Antibody Fv design against a Myxococcus AMIN domain-containing protein

The surface covered by the starting Fv combined the edge of a strand with a long neighbouring loop, a mix of exposed backbone, polar side chains and hydrophobic ones. It belonged to an AMIN domain-containing protein from Myxococcus, possibly a single domain of that protein. All structures and binding outcomes here were computed, and none was checked by experiment.

Target: MEPSRQGGASSDVTVSSRRKTLTLVGFQPQASASRVFVRTNEPVSYSVSEQGRVVVLELENTRVDSSNNTLPLDTSFFASPVLRVDPSASGRDVRITIQLRQATPFQARQEGNVISLDFQRTGR

Starting Fv: VH: EVQLVESGGGLVQPGGSLRLSCAASGFTLSTYYMHWVRQAPGKGLEWVAYIIALKGSTDYADSVKGRFTISADTSKNTAYLQMNSLRAEDTAVYYCARGAQPKLEGYKYLMPYWGQGTLVTVSS VL: DIQMTQSPSSLSASVGDRVTITCRASQDISNKLAWYQQKPGKAPKLLIYSASYSLSGVPSRFSGSGSGTDFTLTISSLQPEDFATYYCQQSLYWPVTFGQGTKVEIK

The predicted pose of the binder on its target:
Amino acid sequence: MEPSRQGGASSDVTVSSRRKTLTLVGFQPQASASRVFVRTNEPVSYSVSEQGRVVVLELENTRVDSSNNTLPLDTSFFASPVLRVDPSASGRDVRITIQLRQATPFQARQEGNVISLDFQRTGR
Amino acid sequence: EVQLVESGGGLVQPGGSLRLSCAASGFTLSTYYMHWVRQAPGKGLEWVAYIIALKGSTDYADSVKGRFTISADTSKNTAYLQMNSLRAEDTAVYYCARGAQPKLEGYKYLMPYWGQGTLVTVSS
Amino acid sequence: DIQMTQSPSSLSASVGDRVTITCRASQDISNKLAWYQQKPGKAPKLLIYSASYSLSGVPSRFSGSGSGTDFTLTISSLQPEDFATYYCQQSLYWPVTFGQGTKVEIK
């Protein structure tokens, strides 16, 4: 079963047909989870897939804003399953590749312009 | 693989000058906080300086301010410590260390990767 | 500057012993405390950050605790490779400062 997108209220997030821009890639190490999050200039349609130790977040109809805020993140020294977060262009989409130490359960959610993936196994 | 190799240490007279180099491989040096930390023989660790070339920012310990200059050459992926007006108390092993990326500002003094050090001896 | 005071300055212990090292900050540093291990002739190695989070690859016998001004590094069952000098480091205030070190020796 594919992971589902998360909307805020009873209606799903409204996504325009305009080309969107990825403006931020971030990481927050937390006590019970490690959060990978991305921000766009408008809400985007997305999908998540998992293959072994790699989780891929695809952002539809989106381009990467070339800035310090979208540089790849090396998270490998944190007490976290997440090793690296790497955004790249993929045709008309953006692909966010998340490398893990080991396959780790996660939850994806979207709140407006922010999509977050919370990885629950941190090694302790 | 992250590697840091210091060079340029040696014997120098008081009042002399010396330039240390820290050659980095396995990462883009300019996008990380880079530190110099020194250790006098038989003593503890003393932070000396940092540079984050991406932001154009440097800072120094009071004990070396005005005498030492930290810099980076992004085309050579190398950081430098120019040491002028050297004193006997500057005698130490000098380590370079990789800190955090700028978006992880709260961890800029955390140093998960170190070189093996280069010895500077200041004596007549 | 924030002074970091470690206790003890040195200790002797046998393989298998439980070892406790303390670090006191001269003012509140929240949980912004790191622990480093240094063996003779080698660079320091980061073990623990934010008081209690171990880096990947650090053996589980190492644990950290504390917040505010009082912090502890514990080695639950000392191994031959753990004989080293340990340093705490505060990372909240400029300039960053280290404790004076605690040497752990073979009894």

Numbering is sequential along each chain, with no antibody scheme applied. Binder residues are marked heavy-chain or light-chain, and unmarked residues are the target's. Each step was compared with the parent sequence, the best design up to that point.

At the start, CDR-H3 made most of the contacts. Heavy-chain R98 formed a salt bridge with D74, heavy-chain Q101 hydrogen-bonded to the backbone of P72 and D74, and heavy-chain L104 and Y107 lay against F78. Light-chain Y49 and CDR-L2 covered F77 through A79 and reached R101.

Step 1. Engineered into the starting Fv, heavy-chain G106->R / light-chain L55->A was predicted to preserve binding. Heavy-chain position 106 had no lasting contact with either side chain. The small alanine gave up most of the leucine's packing on F77, but light-chain S56 gained a backbone hydrogen bond to that residue, which may have compensated. The parent sequence was kept.

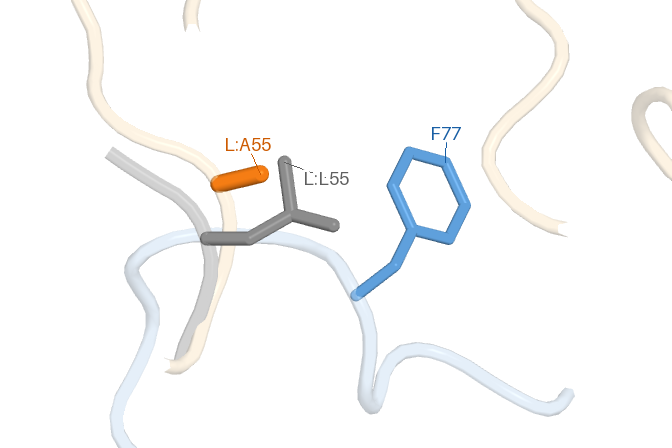
Light-chain L55->A beside target F77, with the old side chain gray, the new one orange and target residues blue. Here and below, any dashes link polar atoms that lie close in one sampled model; the text counts only contacts that most of the models share.

Step 2. For this binder, heavy-chain L54->I / heavy-chain L104->T / light-chain S56->L was predicted to hinder binding. The original residues had packed on N68, packed on F78 and hydrogen-bonded to R101, respectively. Threonine offers an aromatic ring less hydrophobic surface, and leucine lacks serine's hydroxyl. The variant could not be placed reliably, however, so the cause stayed open. It was dropped.

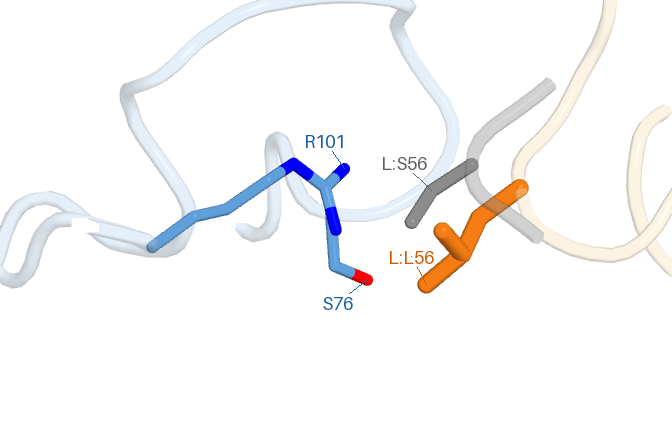
Light-chain S56->L with target S76 and R101.

Step 3. In the presence of heavy-chain K103->G / heavy-chain E105->F, modelled binding appeared unaffected. The lysine had hydrogen-bonded to the backbone of V25 and N69, while the glutamate had no stable partner. Both new residues formed backbone hydrogen bonds with F27 on the strand, and the phenylalanine packed on the hydrophobic L24 and F37. One way of holding the target had apparently been traded for another, and the parent sequence stayed.

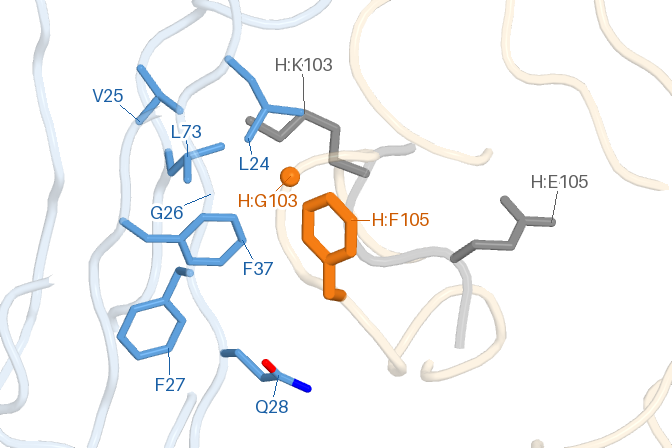
Heavy-chain K103->G / E105->F with target L24 through Q28, F37 and L73.

Step 4. Heavy-chain A100->G / K103->G / E105->F was predicted to bind more strongly than the parent sequence. The F27 backbone bonds returned, heavy-chain F105 packed on L24, G26 and F37, and heavy-chain L104 added L73 and F77. Only heavy-chain G100 distinguished this design from step 3, so it made the difference in this background despite having no steady target contact. Its flexibility probably let CDR-H3 settle more closely. All three mutations were carried forward.

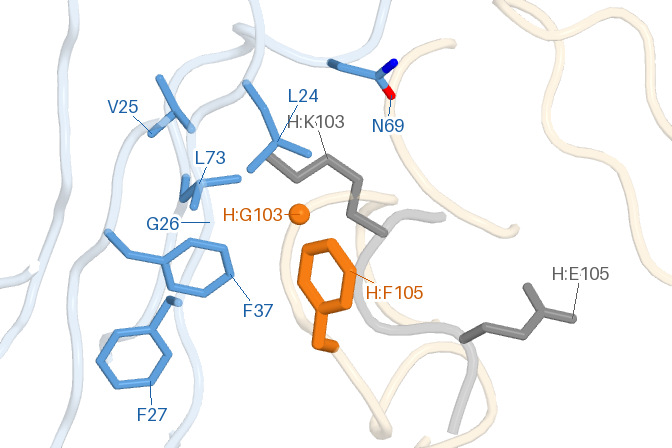
Heavy-chain K103->G / E105->F with target L24 through F27, F37, N69 and L73.

Step 5. With heavy-chain Q101->M / heavy-chain G103->K / heavy-chain F105->T / light-chain S54->L applied, predicted binding was greatly reduced. No dependable model of the complex emerged. Methionine cannot reproduce the glutamine's hydrogen bonds to P72 and D74, and both residues bonded to F27 had been replaced, any of which could have contributed. The light-chain serine had only grazed A79. Nothing was retained.

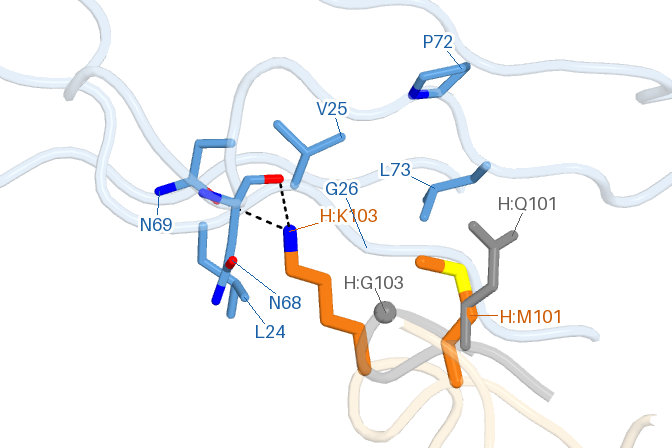
Heavy-chain G103->K / Q101->M with target L24 through G26, N68, N69, P72 and L73.

Step 6. Introduced into the parent sequence, heavy-chain T31->N / heavy-chain L54->R / heavy-chain P102->E / light-chain S30->Y was predicted to tighten binding. The glutamate packed on N68, which the proline had only brushed, and the asparagine kept the threonine's contact with L71. However, the arginine sat more loosely on N68 and L71 than the leucine had, and light-chain Y49 lost its packing on A79. Light-chain position 30 remained uninvolved. The contacts did not clearly explain the gain, and all four mutations went forward together.

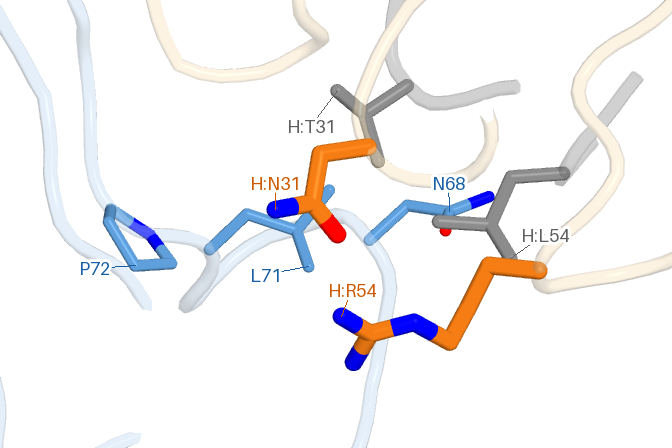
Heavy-chain L54->R / T31->N with target N68, L71 and P72.

Step 7. Heavy-chain R54->L / G103->K / F105->E, a return to the starting residues at those positions, was predicted to hinder binding severely. The leucine packed on N68 and the lysine hydrogen-bonded to N68 and N69. Yet the F27 backbone bonds disappeared, the glutamate left L24 and F37 uncovered, and heavy-chain L104 lost L73 and F77. Polar loop contacts seemed a poor substitute in this background, and the parent sequence was kept.

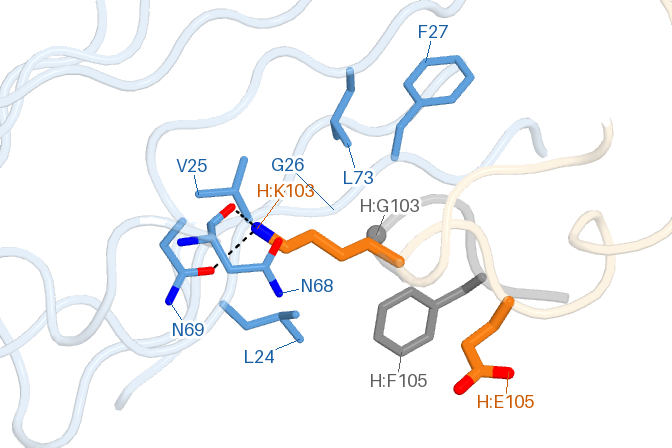
Heavy-chain G103->K / F105->E with target L24 through F27, N68, N69 and L73.

Step 8. In the presence of heavy-chain Y107->R / light-chain Y53->F / light-chain L55->F / light-chain S56->V, computed binding appeared diminished. The arginine still lay against P29 and F78, light-chain F53 stayed peripheral, and light-chain F55 still packed on F77. The valine even added packing and a backbone hydrogen bond at F77. Heavy-chain F105, though unchanged, lost its bond to F27, which may have outweighed those additions. The set was discarded.

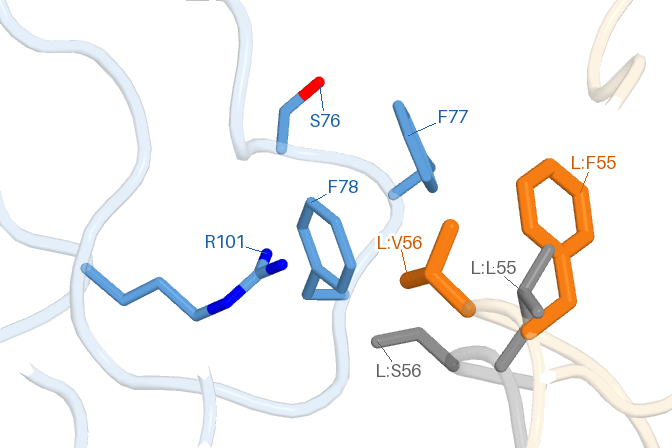
Light-chain S56->V / L55->F with target S76, F77, F78 and R101.

Step 9. Heavy-chain I52->L / heavy-chain G103->K / heavy-chain F105->V / light-chain L55->A was predicted to be far weaker than the parent sequence. The lysine again turned to N68 and N69, and the F27 bonds were lost. Valine, although hydrophobic, made no lasting contact, perhaps being too short to reach L24 and F37. Heavy-chain L52 lost a faint contact with N68. The alanine loosened the cover on F77, but step 1 had tolerated that, making CDR-H3 the likelier cause. None was kept.

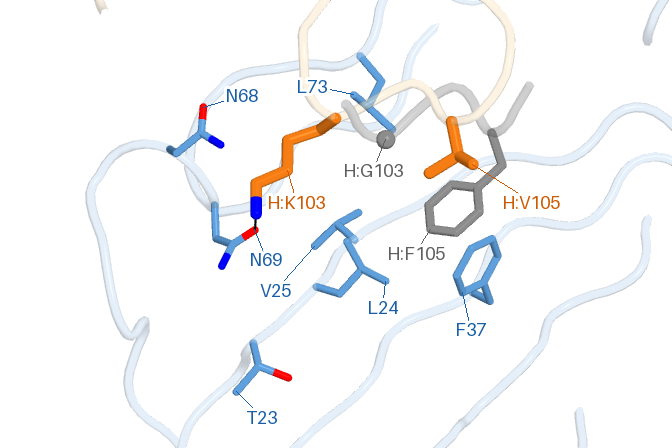
Heavy-chain G103->K / F105->V with target T23 through V25, F37, N68, N69 and L73.

Step 10. With heavy-chain R54->Y / heavy-chain G103->R / light-chain Y53->W / light-chain L55->R applied, binding was expected to fall sharply. The tyrosine packed on N68, the tryptophan on Q30 and A31, and light-chain R55 on F77. Heavy-chain R103 hydrogen-bonded to the backbone of V25, N68, N69 and L71. Despite these additions, the F27 bonds vanished and heavy-chain F105 lost L24, suggesting that the long side chain had displaced CDR-H3 from the strand. The parent sequence stood.

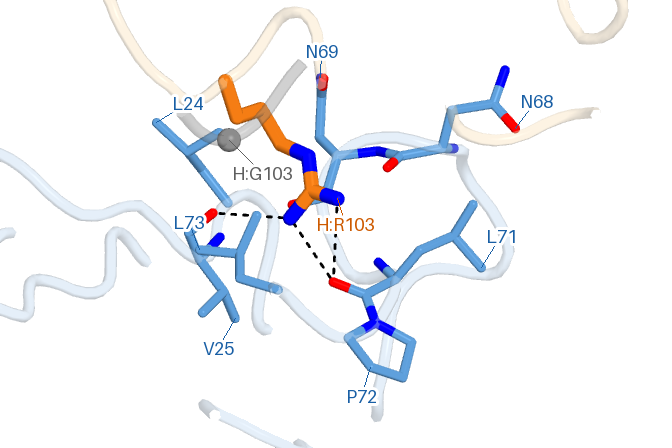
Heavy-chain G103->R with target L24, V25, N68, N69 and L71 through L73.

Step 11. Built into the parent sequence, heavy-chain G103->E / heavy-chain F105->M / light-chain Y53->N was predicted to loosen binding greatly. The tyrosine had been marginal, whereas the glycine and phenylalanine had held F27. A charged side chain in that space and the loss of the ring on L24 and F37 were plausible causes, but the pose was too uncertain to tell. The variant was set aside.

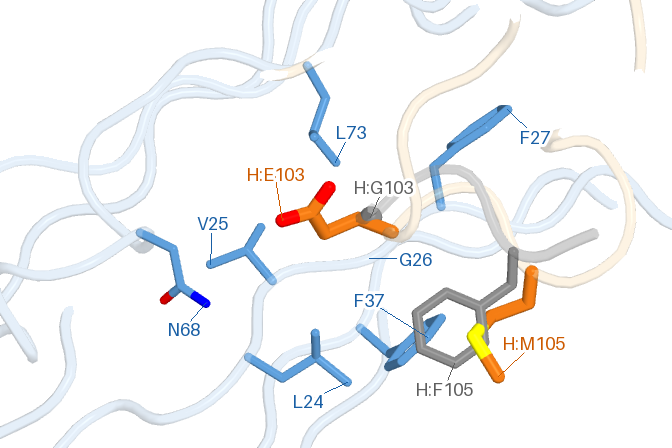
Heavy-chain G103->E / F105->M with target L24 through F27, F37, N68 and L73.

Step 12. For this binder, heavy-chain Q101->K / heavy-chain L104->I / heavy-chain Y113->L / light-chain S56->Q was predicted to hinder binding badly. No trustworthy placement was found. The tyrosine and serine had touched the target only lightly, so suspicion fell on the other two. Lysine can donate hydrogen bonds but, unlike glutamine, cannot accept them. Isoleucine branches nearer the backbone and might not fit the leucine's place among F27, L73, F77 and F78. The mutations were dropped.

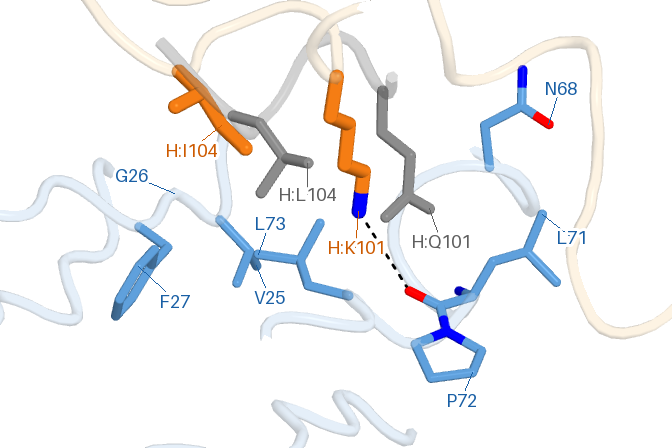
Heavy-chain L104->I / Q101->K with target V25 through F27, N68 and L71 through L73.

Step 13. In the presence of heavy-chain I52->F / heavy-chain L104->F / light-chain L55->N, modelled binding appeared much diminished. Heavy-chain F52 gained packing on N68, while the asparagine largely let go of F77. Heavy-chain F104 kept L73, F77 and F78 but exchanged F27 for D74, and the salt bridge from heavy-chain R98 to D74 broke. The larger ring may have crowded that aspartate. The parent sequence remained.

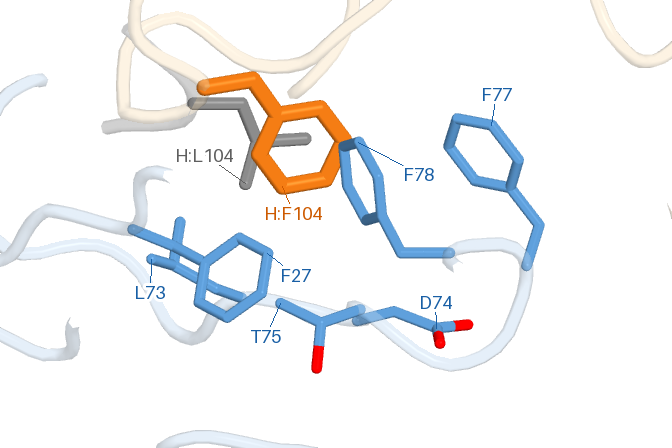
Heavy-chain L104->F with target F27, L73 through T75, F77 and F78.

Step 14. Heavy-chain I52->T / heavy-chain E102->A / light-chain Y53->Q was predicted to be roughly equivalent to the parent sequence. The threonine lost a faint contact with N68, and the glutamine gained a hydrogen bond to R121. Alanine packed on N68 as the glutamate had, suggesting that this contact needed no charge. The mutations were not adopted.

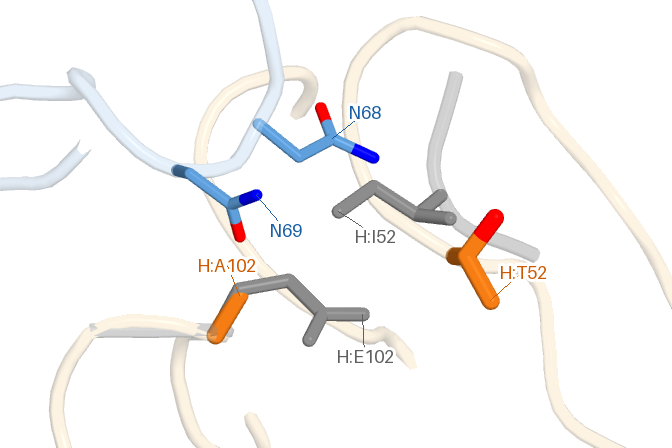
Heavy-chain E102->A / I52->T with target N68 and N69.

Step 15. With heavy-chain I52->V / A53->P applied, predicted binding was enhanced. The valine skimmed N68 much as the isoleucine had. The alanine had made no steady contact, but the proline's backbone hydrogen-bonded to N68, and heavy-chain F105 added packing on Q28. Proline may have stiffened CDR-H2 in a suitable shape, though the two mutations were not tested separately. Both were kept.

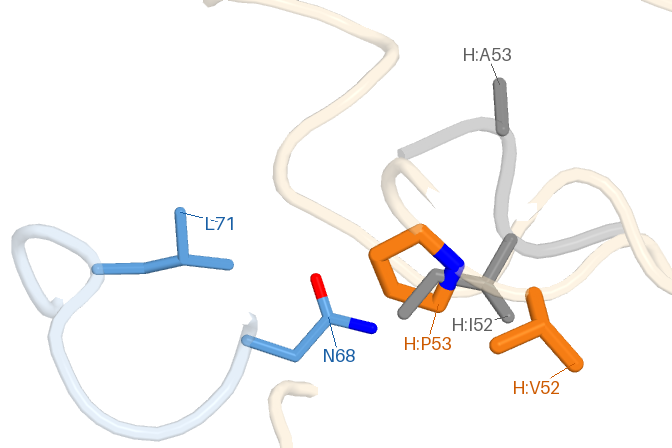
Heavy-chain A53->P / I52->V with target N68 and L71, the old binder laid onto the new pose.

The best design overall combined steps 4, 6 and 15. Its interface was modelled with confidence, and its predicted binding was far better than that of the starting Fv.

Final Fv: VH: EVQLVESGGGLVQPGGSLRLSCAASGFTLSNYYMHWVRQAPGKGLEWVAYIVPRKGSTDYADSVKGRFTISADTSKNTAYLQMNSLRAEDTAVYYCARGGQEGLFGYKYLMPYWGQGTLVTVSS VL: DIQMTQSPSSLSASVGDRVTITCRASQDIYNKLAWYQQKPGKAPKLLIYSASYSLSGVPSRFSGSGSGTDFTLTISSLQPEDFATYYCQQSLYWPVTFGQGTKVEIK

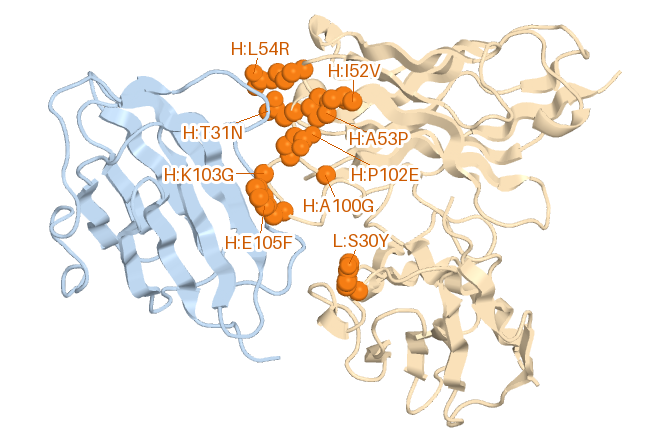
The whole final complex, with the target pale blue, the binder pale orange and side chains that differ from the start as orange spheres.

The predictions favored a CDR-H3 that held the strand and the loop together. On the strand, that meant backbone hydrogen bonds to F27 from heavy-chain G103 and F105, with the aromatic ring on L24 and F37 and a flexible heavy-chain G100 nearby. Leucine at heavy-chain 104 suited the hydrophobic patch of F27, L73, F77 and F78. On the loop, the best design kept the heavy-chain R98 salt bridge to D74 and the amide of heavy-chain Q101 against the backbone of P72 and D74. It met N68 with the backbone of heavy-chain P53, while heavy-chain Y107 and light-chain Y49 and L55 completed the cover over F77 and F78.

Once the strand was engaged, the predictions disfavored designs with long, charged side chains at heavy-chain 103 or non-aromatic ones at 105. Every design replacing heavy-chain Q101 or L104 also fared worse, though always alongside other mutations. Heavy-chain 52, 102 and 106 and light-chain 53 appeared more forgiving. Extra contacts elsewhere never made up for losing the backbone bonds to F27 or the salt bridge to D74.